# Minibinder replacements at the surface of YbeY

The target was the endoribonuclease YbeY from Trichormus variabilis, and the binder was a 63-residue miniprotein.

Target sequence: MVQVELDVQDCFLESSPEAAQASGYIDSQVSSATWEDWFHRWLEILDSSLPPAPSYEIGLRLTDDTEIQAINAQYRQQNKPTDVLAFAALEADLPQNPEMVAEPLYLGDIVVSINTAQRQAGQQEHSLSTELAWLTAHGLLHLLGWDHPDEESLIAMLQQQVVLLDAVGIKININY

Starting binder: MRPVRPMPLFLRPRDPSRRPEIATLLGWDEDEDGRPLYVVERDGRLYYAGRDRPIEDLREIEQ

Structure prediction before any mutation:
Amino acid sequence: MVQVELDVQDCFLESSPEAAQASGYIDSQVSSATWEDWFHRWLEILDSSLPPAPSYEIGLRLTDDTEIQAINAQYRQQNKPTDVLAFAALEADLPQNPEMVAEPLYLGDIVVSINTAQRQAGQQEHSLSTELAWLTAHGLLHLLGWDHPDEESLIAMLQQQVVLLDAVGIKININY
Amino acid sequence: MRPVRPMPLFLRPRDPSRRPEIATLLGWDEDEDGRPLYVVERDGRLYYAGRDRPIEDLREIEQ
């Protein structure tokens, strides 16, 4: 059984409760319990991609277009909003000695713009929760070293995202 | 300091009503007991940090 500690930081709601209400976010947000259930199930499916550890830790930051643009500019040199960013700790040269293995293995952080997720959910004609599942599953795969430099790897990654969403009861149609 | 590819760390304040802050992870060092200490940059200054430690517990590194 995979043990994961998910640290959810809803900065979109906390920064502007009035904007969150006006956009309908409050009625559509994913609960902490649901986030934890999703990531637990997803890591069980992705077990072969996990380095061995007694438990894992993931951060999830829900934010707006302004902040994600600033993060994208600073850490990706792309001064524009985006839907999701993933910062994989496994790709950093952090210590992996035996004393570190006794603590949860930090996998990294996923950052999502609620503004962009809301627009994309509308464009795709599905719920915000479906879009958030899609984006965070994509981010999780990046934390575990998946990438899509070519068409074949992109298709494989999209297919894995469909499997992850299906495991939590979300059916999604993709055209590729 | 043992450098890493820079990435953000999202540090929590002790007061949960305060918004988590972003610092840039630049690398790591070891404390007296051999445990890793993260080295982060925040507002042009360097600090020792721990992922489980509140933002108020950052220790500035003298340059």

The site spanned a target sheet, neighbouring helices and a long loop around target Leu94. All structures and binding changes were computed, and none was measured in the lab. Each variant was built on the best design so far, called the baseline. Residues belong to the binder unless marked as the target's.

## The charged rim and the first strand

The first variant had aspartate in place of both Arg19 and Arg51, and tyrosine in place of Trp28. The arginines had formed salt bridges with target Glu67 and Glu57, respectively, and Trp28 had lain against target Leu94 and Pro95. Under these replacements, predicted binding was far worse. Neither aspartate held a contact, and Tyr28 kept only target Pro95. Reversing charges beside an acidic surface probably contributed.

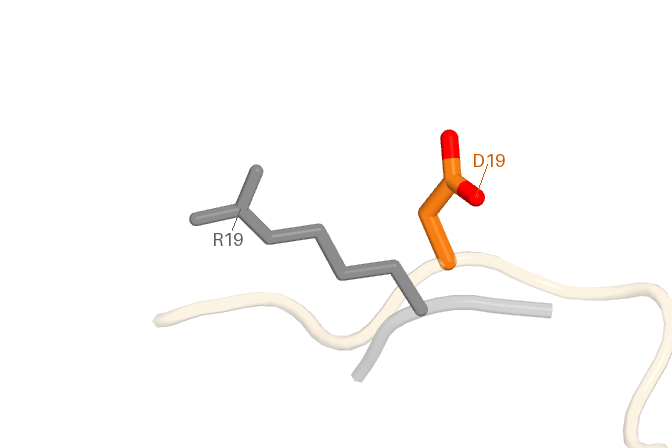
Aspartate in place of Arg19, with the old binder overlaid on the new pose, old side chains gray and new ones orange; target residues, blue in close-ups, are too distant to appear. The close-ups each come from a single predicted structure, whose polar contacts are dashed; the description keeps to bonds found in a majority of the models.

Phenylalanine in place of Pro8, lysine in place of Pro20 and leucine in place of Ile22 were examined next. The original residues had touched target Tyr75 and Phe87, Gln9 and Arg61, and Ile71, respectively. Predicted binding was greatly diminished. The binder could not be placed reliably, so the cause was unclear.

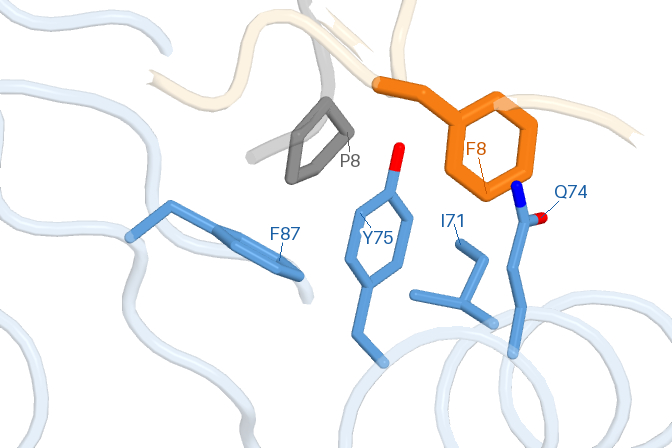
Phenylalanine in place of Pro8, with target Ile71, Tyr75 and Phe87.

Another variant carried methionine in place of Leu9, tyrosine in place of Arg12 and serine in place of Pro20. Leu9 had rested on target Tyr106, Arg12 had paired with target Asp7, and Pro20 had met target Gln9 and Arg61. Relative to the baseline, it was predicted to bind worse. Ser20 formed hydrogen bonds, but Met9 only grazed the surface and Tyr12 gave up the salt bridge, a plausible cost.

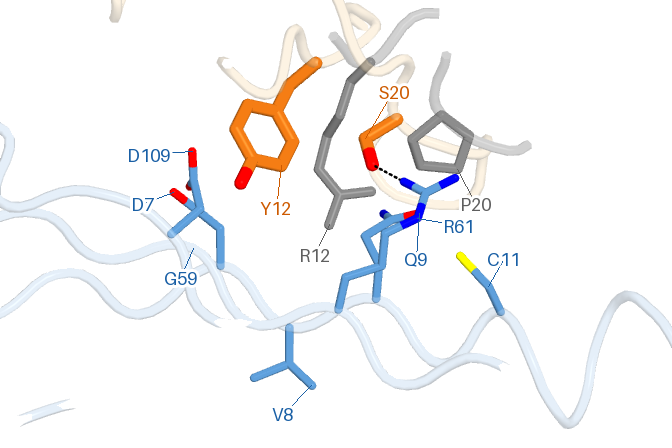
Serine in place of Pro20 and tyrosine in place of Arg12, with target Asp7, Gln9 and Arg61.

Arginine in place of Val4, lysine in place of Pro8 and tyrosine in place of Thr24 followed. Val4 had touched target Asp93, Pro8 had met target Tyr75 and Phe87, and Thr24 had hydrogen-bonded to target Gln74 and Tyr75. In short, much worse binding was expected. No dependable pose emerged; larger side chains may have crowded target Tyr75.

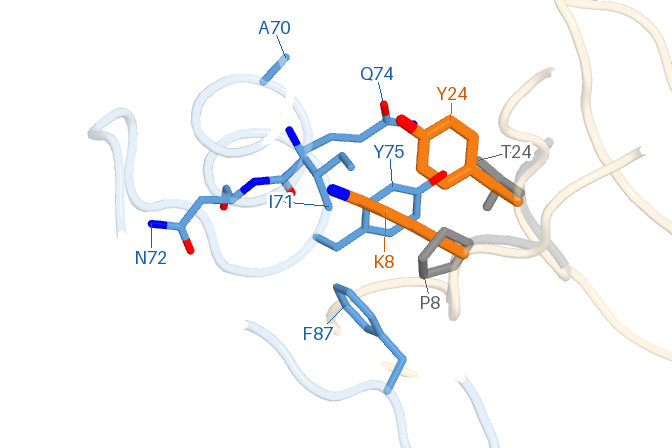
Lysine in place of Pro8 and tyrosine in place of Thr24, overlaid on the earlier pose, with target Gln74, Tyr75 and Phe87.

Next came aspartate in place of Phe10, phenylalanine in place of Trp28 and serine in place of Arg51. Phe10 had nestled among target Arg61, Ile71, Asp109 and Val111, Trp28 against the long loop, and Arg51 beside target Glu57. Following these replacements, the binder was predicted to bind far more weakly. Its position was uncertain, but a carboxylate would probably suit the partly nonpolar Phe10 site poorly.

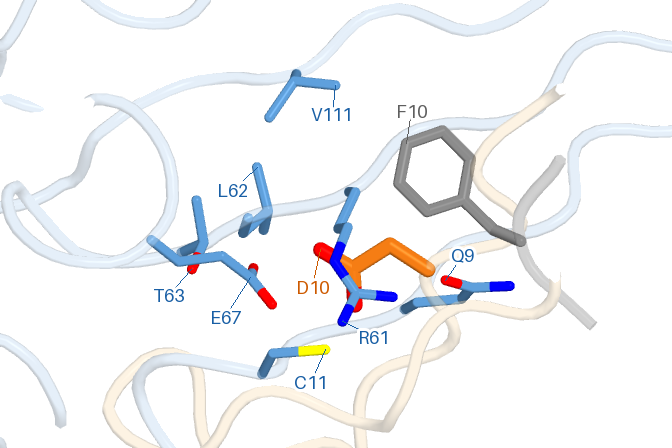
Aspartate in place of Phe10, overlaid on the earlier pose, with target Gln9, Arg61 and Val111.

## The acidic sheet edge and the long loop

With the starting design still the baseline, proline went in place of Arg5 and arginine in place of Asp52. Arg5 had lacked a stable contact, while Asp52 had sat near the like charge of target Glu57. Under this pair, predicted binding was better, and both were carried forward. Pro5 made no lasting contact, whereas Arg52 formed a salt bridge with target Glu5 and leaned on target Pro104. Exchanging repulsion for attraction was the likely explanation, though it was not tested alone.

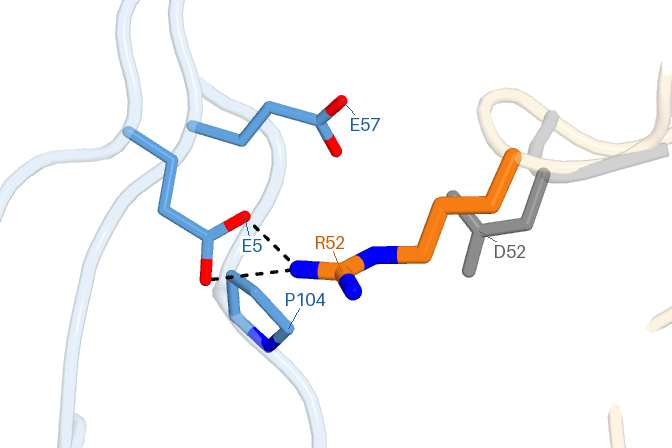
Arginine in place of Asp52, with target Glu5, Glu57 and Pro104.

Lysine in place of Arg2 and alanine in place of Leu25 were then examined. Of the old residues, only Leu25 had held a contact, with target Leu94. Predicted binding was diminished. Neither new residue engaged the target, suggesting a cost from lost hydrophobic packing in this baseline.

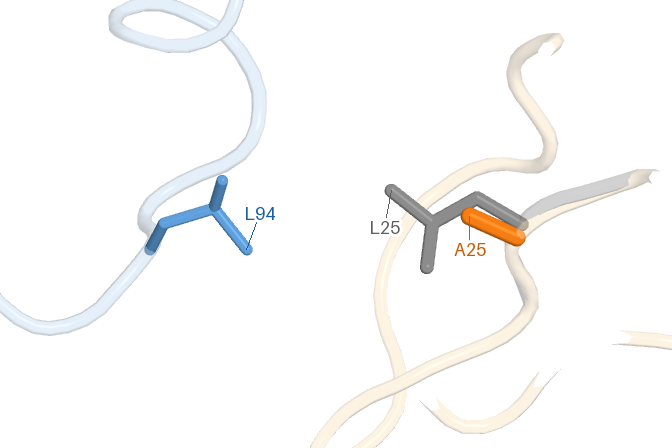
Alanine in place of Leu25, with target Leu94.

The next variant had valine in place of Pro8, alanine in place of Phe10 and tyrosine in place of Arg52. These had occupied the target's aromatic patch at Tyr75, its sheet face at Val111 and its edge at Glu5, respectively. Relative to the baseline, it was expected to bind far worse. No trustworthy pose remained, perhaps because alanine could not fill the ring's space.

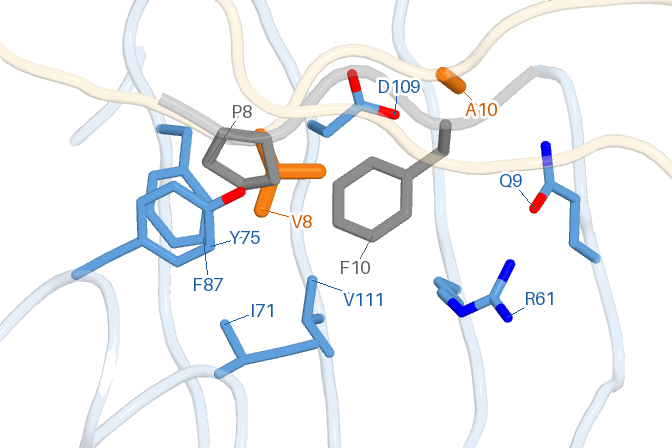
Alanine in place of Phe10 and valine in place of Pro8, with target Arg61, Tyr75, Phe87 and Val111.

Isoleucine in place of Pro36 came with tyrosine in place of Pro54. Pro36 had touched target Pro95, and Pro54 had no regular partner. In brief, better binding was predicted, and this became the baseline. Ile36 still met target Pro95, and Tyr54 stayed unengaged. Elsewhere, Phe10 reached target Phe87 and Arg12 gained salt bridges with target Glu5 and Glu57, while Arg19 lost its pairing. The benefit may have been indirect, since isoleucine suits a strand better than proline does.

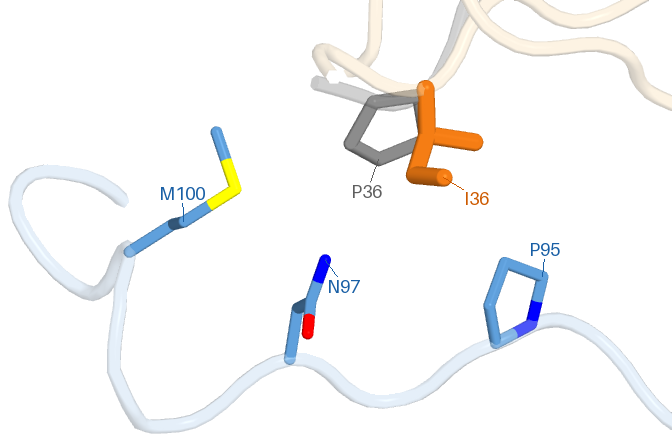
Isoleucine in place of Pro36, with target Pro95, Asn97 and Met100.

Glycine was put in place of Met7, which had touched target Phe87, and phenylalanine in place of Tyr38, which had touched target Leu94. Following this, the binder was predicted to bind about as strongly as before, and the baseline stood. Gly7 merely brushed target Tyr75, while Phe38 kept the leucine contact. Neither the methionine side chain nor the hydroxyl seemed essential here.

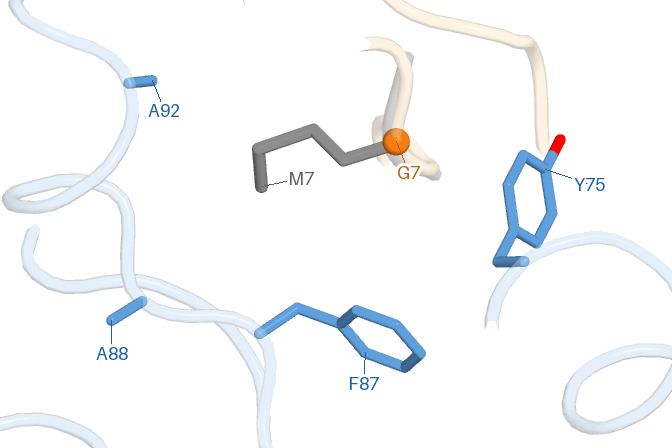
Glycine in place of Met7, with target Tyr75, Phe87 and Ala92.

## The arginine cluster and the aromatic patch

Phenylalanine in place of Leu11 accompanied tyrosine in place of Arg12. Leu11 had skimmed target Gln9, and Arg12 had paired with target Glu5, Asp7 and Glu57. Under these replacements, predicted binding was far worse. Phe11 added no real contact. Tyr12 hydrogen-bonded to target Asp7 and Glu57, but a neutral hydroxyl was probably a poor substitute for positive charge.

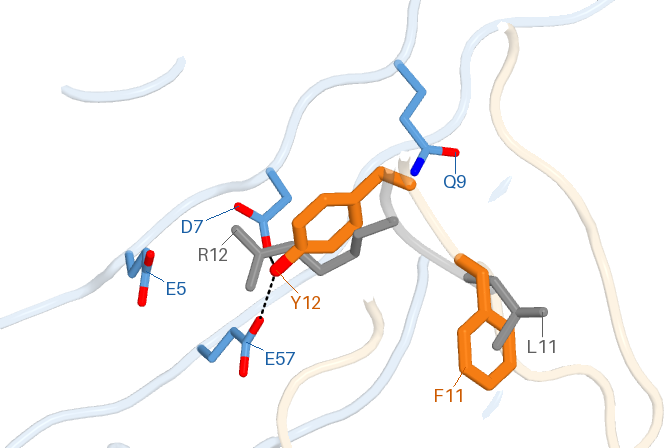
Tyrosine in place of Arg12 and phenylalanine in place of Leu11, with target Glu5, Asp7, Gln9 and Glu57.

Tyrosine in place of both Arg12 and Arg52 was examined with valine in place of Ile36. Both arginines had bridged to the target's acidic edge, and Ile36 had met target Pro95. Predicted binding was sharply diminished. Val36 kept its contact, Tyr12 rested on target Asp7 and Gln9, and Tyr52 disengaged. The lost salt bridges were the likeliest cause.

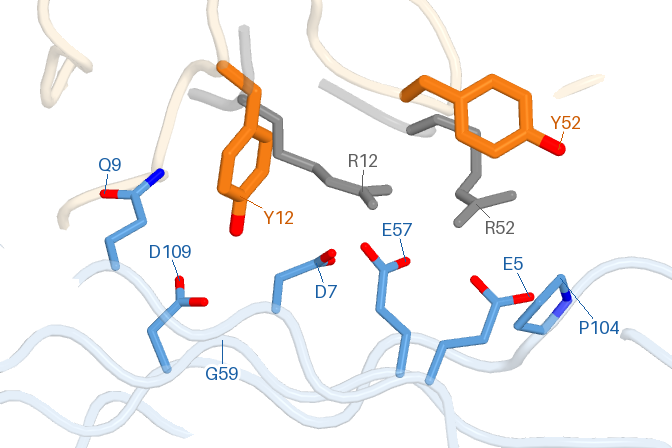
Tyrosine in place of Arg12 and Arg52, with target Glu5, Asp7, Gln9 and Glu57.

Another variant had serine in place of Pro8, formerly against target Tyr75 and Phe87, and tyrosine in place of Arg52, formerly paired with target Glu5 and Glu57. Relative to the baseline, it was predicted to bind about the same and was not kept. The pose shifted, with Ser8 on target Tyr75 and Tyr52 hydrogen-bonded to target Glu5. Charge at position 52 therefore seemed dispensable here, with Arg12 still present.

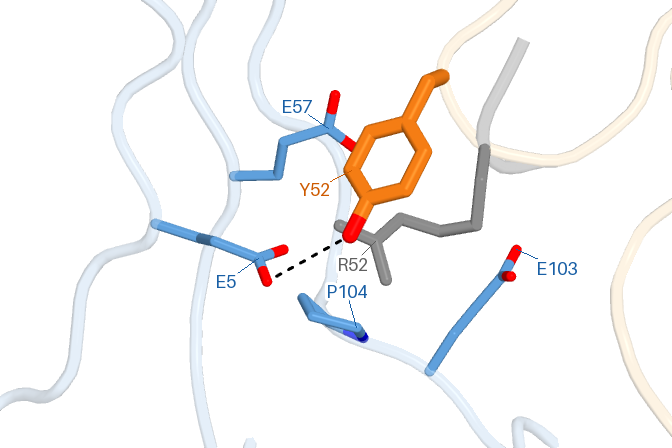
Tyrosine in place of Arg52, with target Glu5, Glu57 and Pro104.

Tyrosine in place of Val4 came with leucine in place of Pro8. Val4 had grazed target Ala92 and Leu94, while Pro8 had met the aromatic patch. In sum, worse binding was expected. The binder moved, Tyr4 found no partner, and Leu8 kept only target Tyr75. Serine had also lost target Phe87, so the extra bulk may have mattered more than that contact.

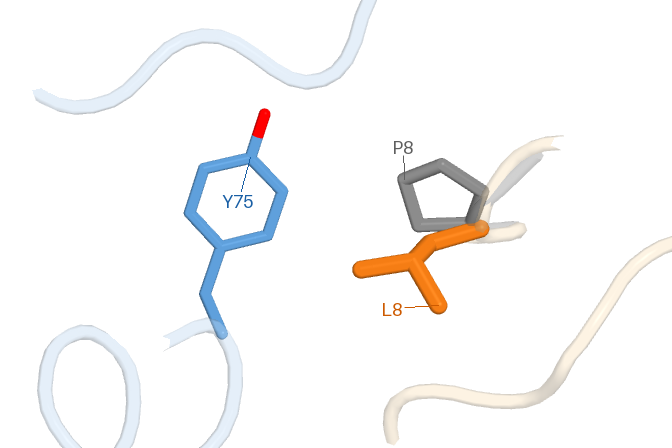
Leucine in place of Pro8, with the old binder overlaid on the new pose, beside target Tyr75.

## The sheet face and surrounding loops

Histidine went in place of Phe10, which had lain on target Arg61, Phe87, Asp109 and Val111, and glutamate in place of Leu25, which had touched target Leu94. Following these replacements, the binder was predicted to bind far more weakly. The pose was unresolved; both changes had brought polarity to hydrophobic contacts, a probable penalty.

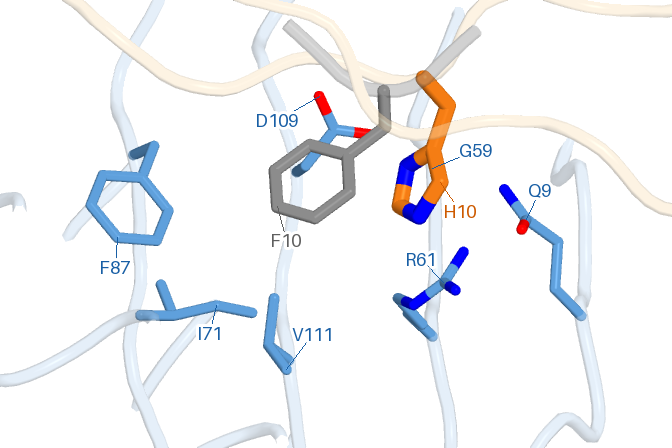
Histidine in place of Phe10, with target Arg61, Phe87, Asp109 and Val111.

Aspartate in place of Pro20 was paired with leucine in place of Arg53. Pro20 had rested on target Gln9, and Arg53 had met target Glu57 and Tyr106. Under this pair, predicted binding was far worse. Asp20 kept target Gln9 but approached target Asp7, while Leu53 retained only target Tyr106. Added repulsion and a lost salt bridge probably both counted.

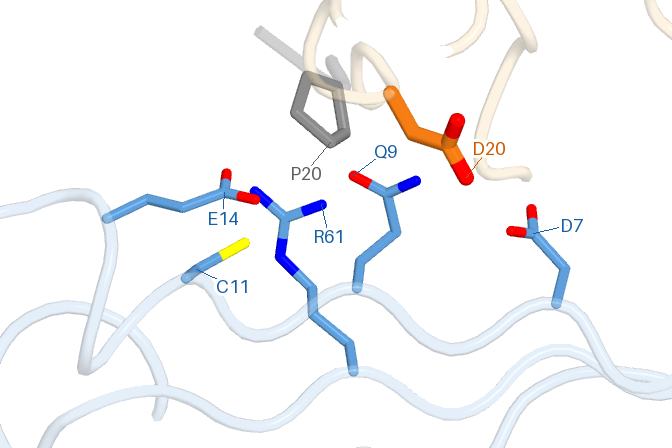
Aspartate in place of Pro20, with target Asp7, Gln9 and Arg61.

Lysine in place of Arg2 and alanine in place of Leu25 were examined again, now with leucine in place of Arg42. Only Leu25 had held a contact, with target Leu94. Predicted binding was enhanced, and all three were carried forward. Ala25 just brushed target Leu94, Lys2 and Leu42 stayed unengaged, and Val4 and Met7 settled against the long loop. The contacts did not explain the reversal, which could reflect Leu42 or the changed baseline.

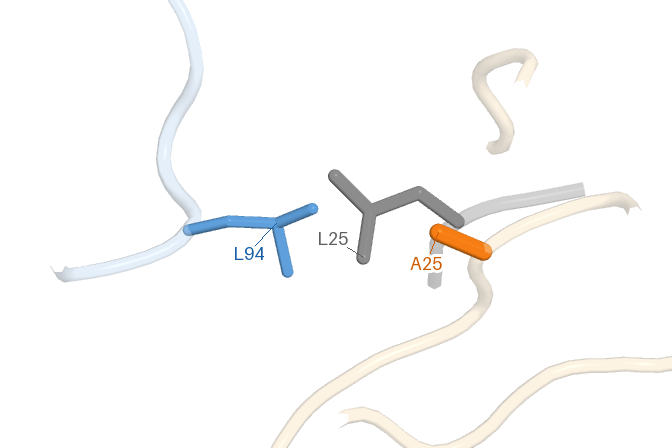
Alanine in place of Leu25, beside target Leu94.

Next came asparagine in place of Leu11, glutamine in place of Ile36 and phenylalanine in place of Arg51. Leu11 had made a backbone hydrogen bond to target Gln9, Ile36 had touched target Pro95, and Arg51 had paired with target Glu99 and Glu103. Relative to the baseline, this variant was expected to bind far worse. Asn11 lost that bond, Gln36 kept its contact, and Phe51 lay along target Pro95 to Asn97. The new packing apparently did not offset the lost polar interactions.

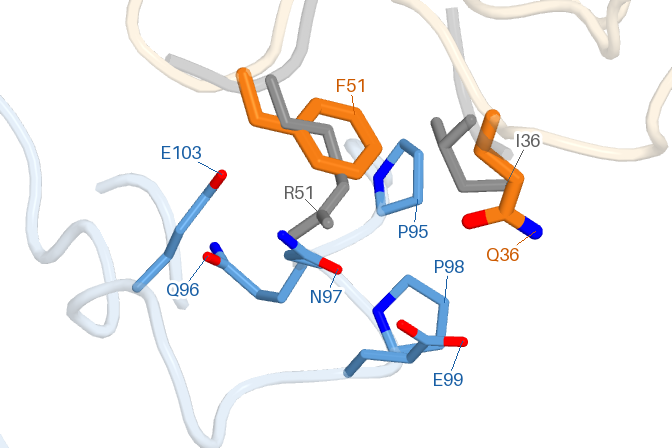
Phenylalanine in place of Arg51 and glutamine in place of Ile36, with target Pro95, Gln96, Glu99 and Glu103.

Methionine in place of Phe10 came with valine in place of Ile22 and leucine in place of Ile36. Phe10 had covered the sheet face, Ile22 had touched target Arg61 and Ile71, and Ile36 had met target Pro95. In short, much worse binding was predicted. Met10 moved toward target Gly59, leaving Phe87 and Val111, while Val22 lost target Ile71 and Leu36 kept its partner. Less complete hydrophobic packing was the likely reason.

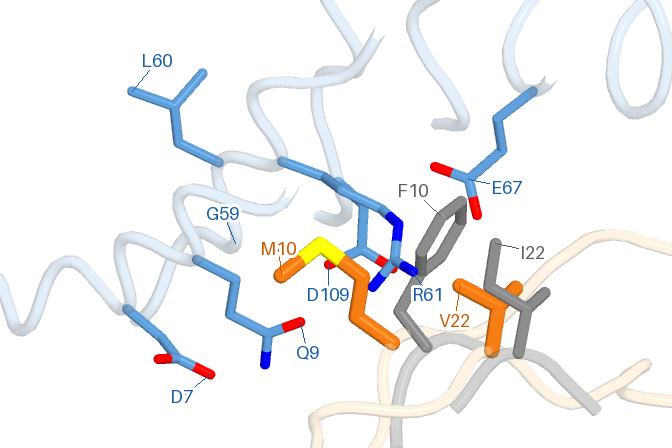
Methionine in place of Phe10 and valine in place of Ile22, with target Gly59, Arg61 and Asp109.

## What this target wants from a binder

The best design carried Lys2, Pro5, Ala25, Ile36, Leu42, Arg52 and Tyr54. It had a confidently modelled interface and was predicted to bind far better than the start.

Final binder: MKPVPPMPLFLRPRDPSRRPEIATALGWDEDEDGRILYVVELDGRLYYAGRRRYIEDLREIEQ

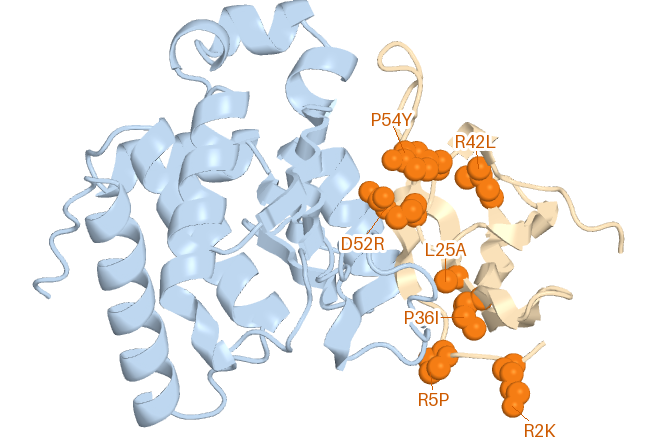
The final complex, with the target pale blue, the binder pale orange and side chains that differ from the start as orange spheres.

The predictions favored phenylalanine at binder position 10, over target Phe87 and Val111, and a compact residue at 8, beside target Tyr75. They favored positive charge facing the target's acidic patches: Arg12 and Arg53 at the sheet edge, and Arg51 near target Glu99 and Glu103. Position 52 suited arginine but could tolerate tyrosine. Trp28, Ile36 and Tyr38 supplied nonpolar surface for target Leu94 and Pro95, while Pro20, Ile22 and Thr24 met the target's sheet and helix.

The predictions disfavored acidic residues near target carboxylates, bulk at position 8, and every tested substitute for Phe10, Arg12, Pro20 or Arg51. Because replacements were always made in groups, these preferences remained inferences.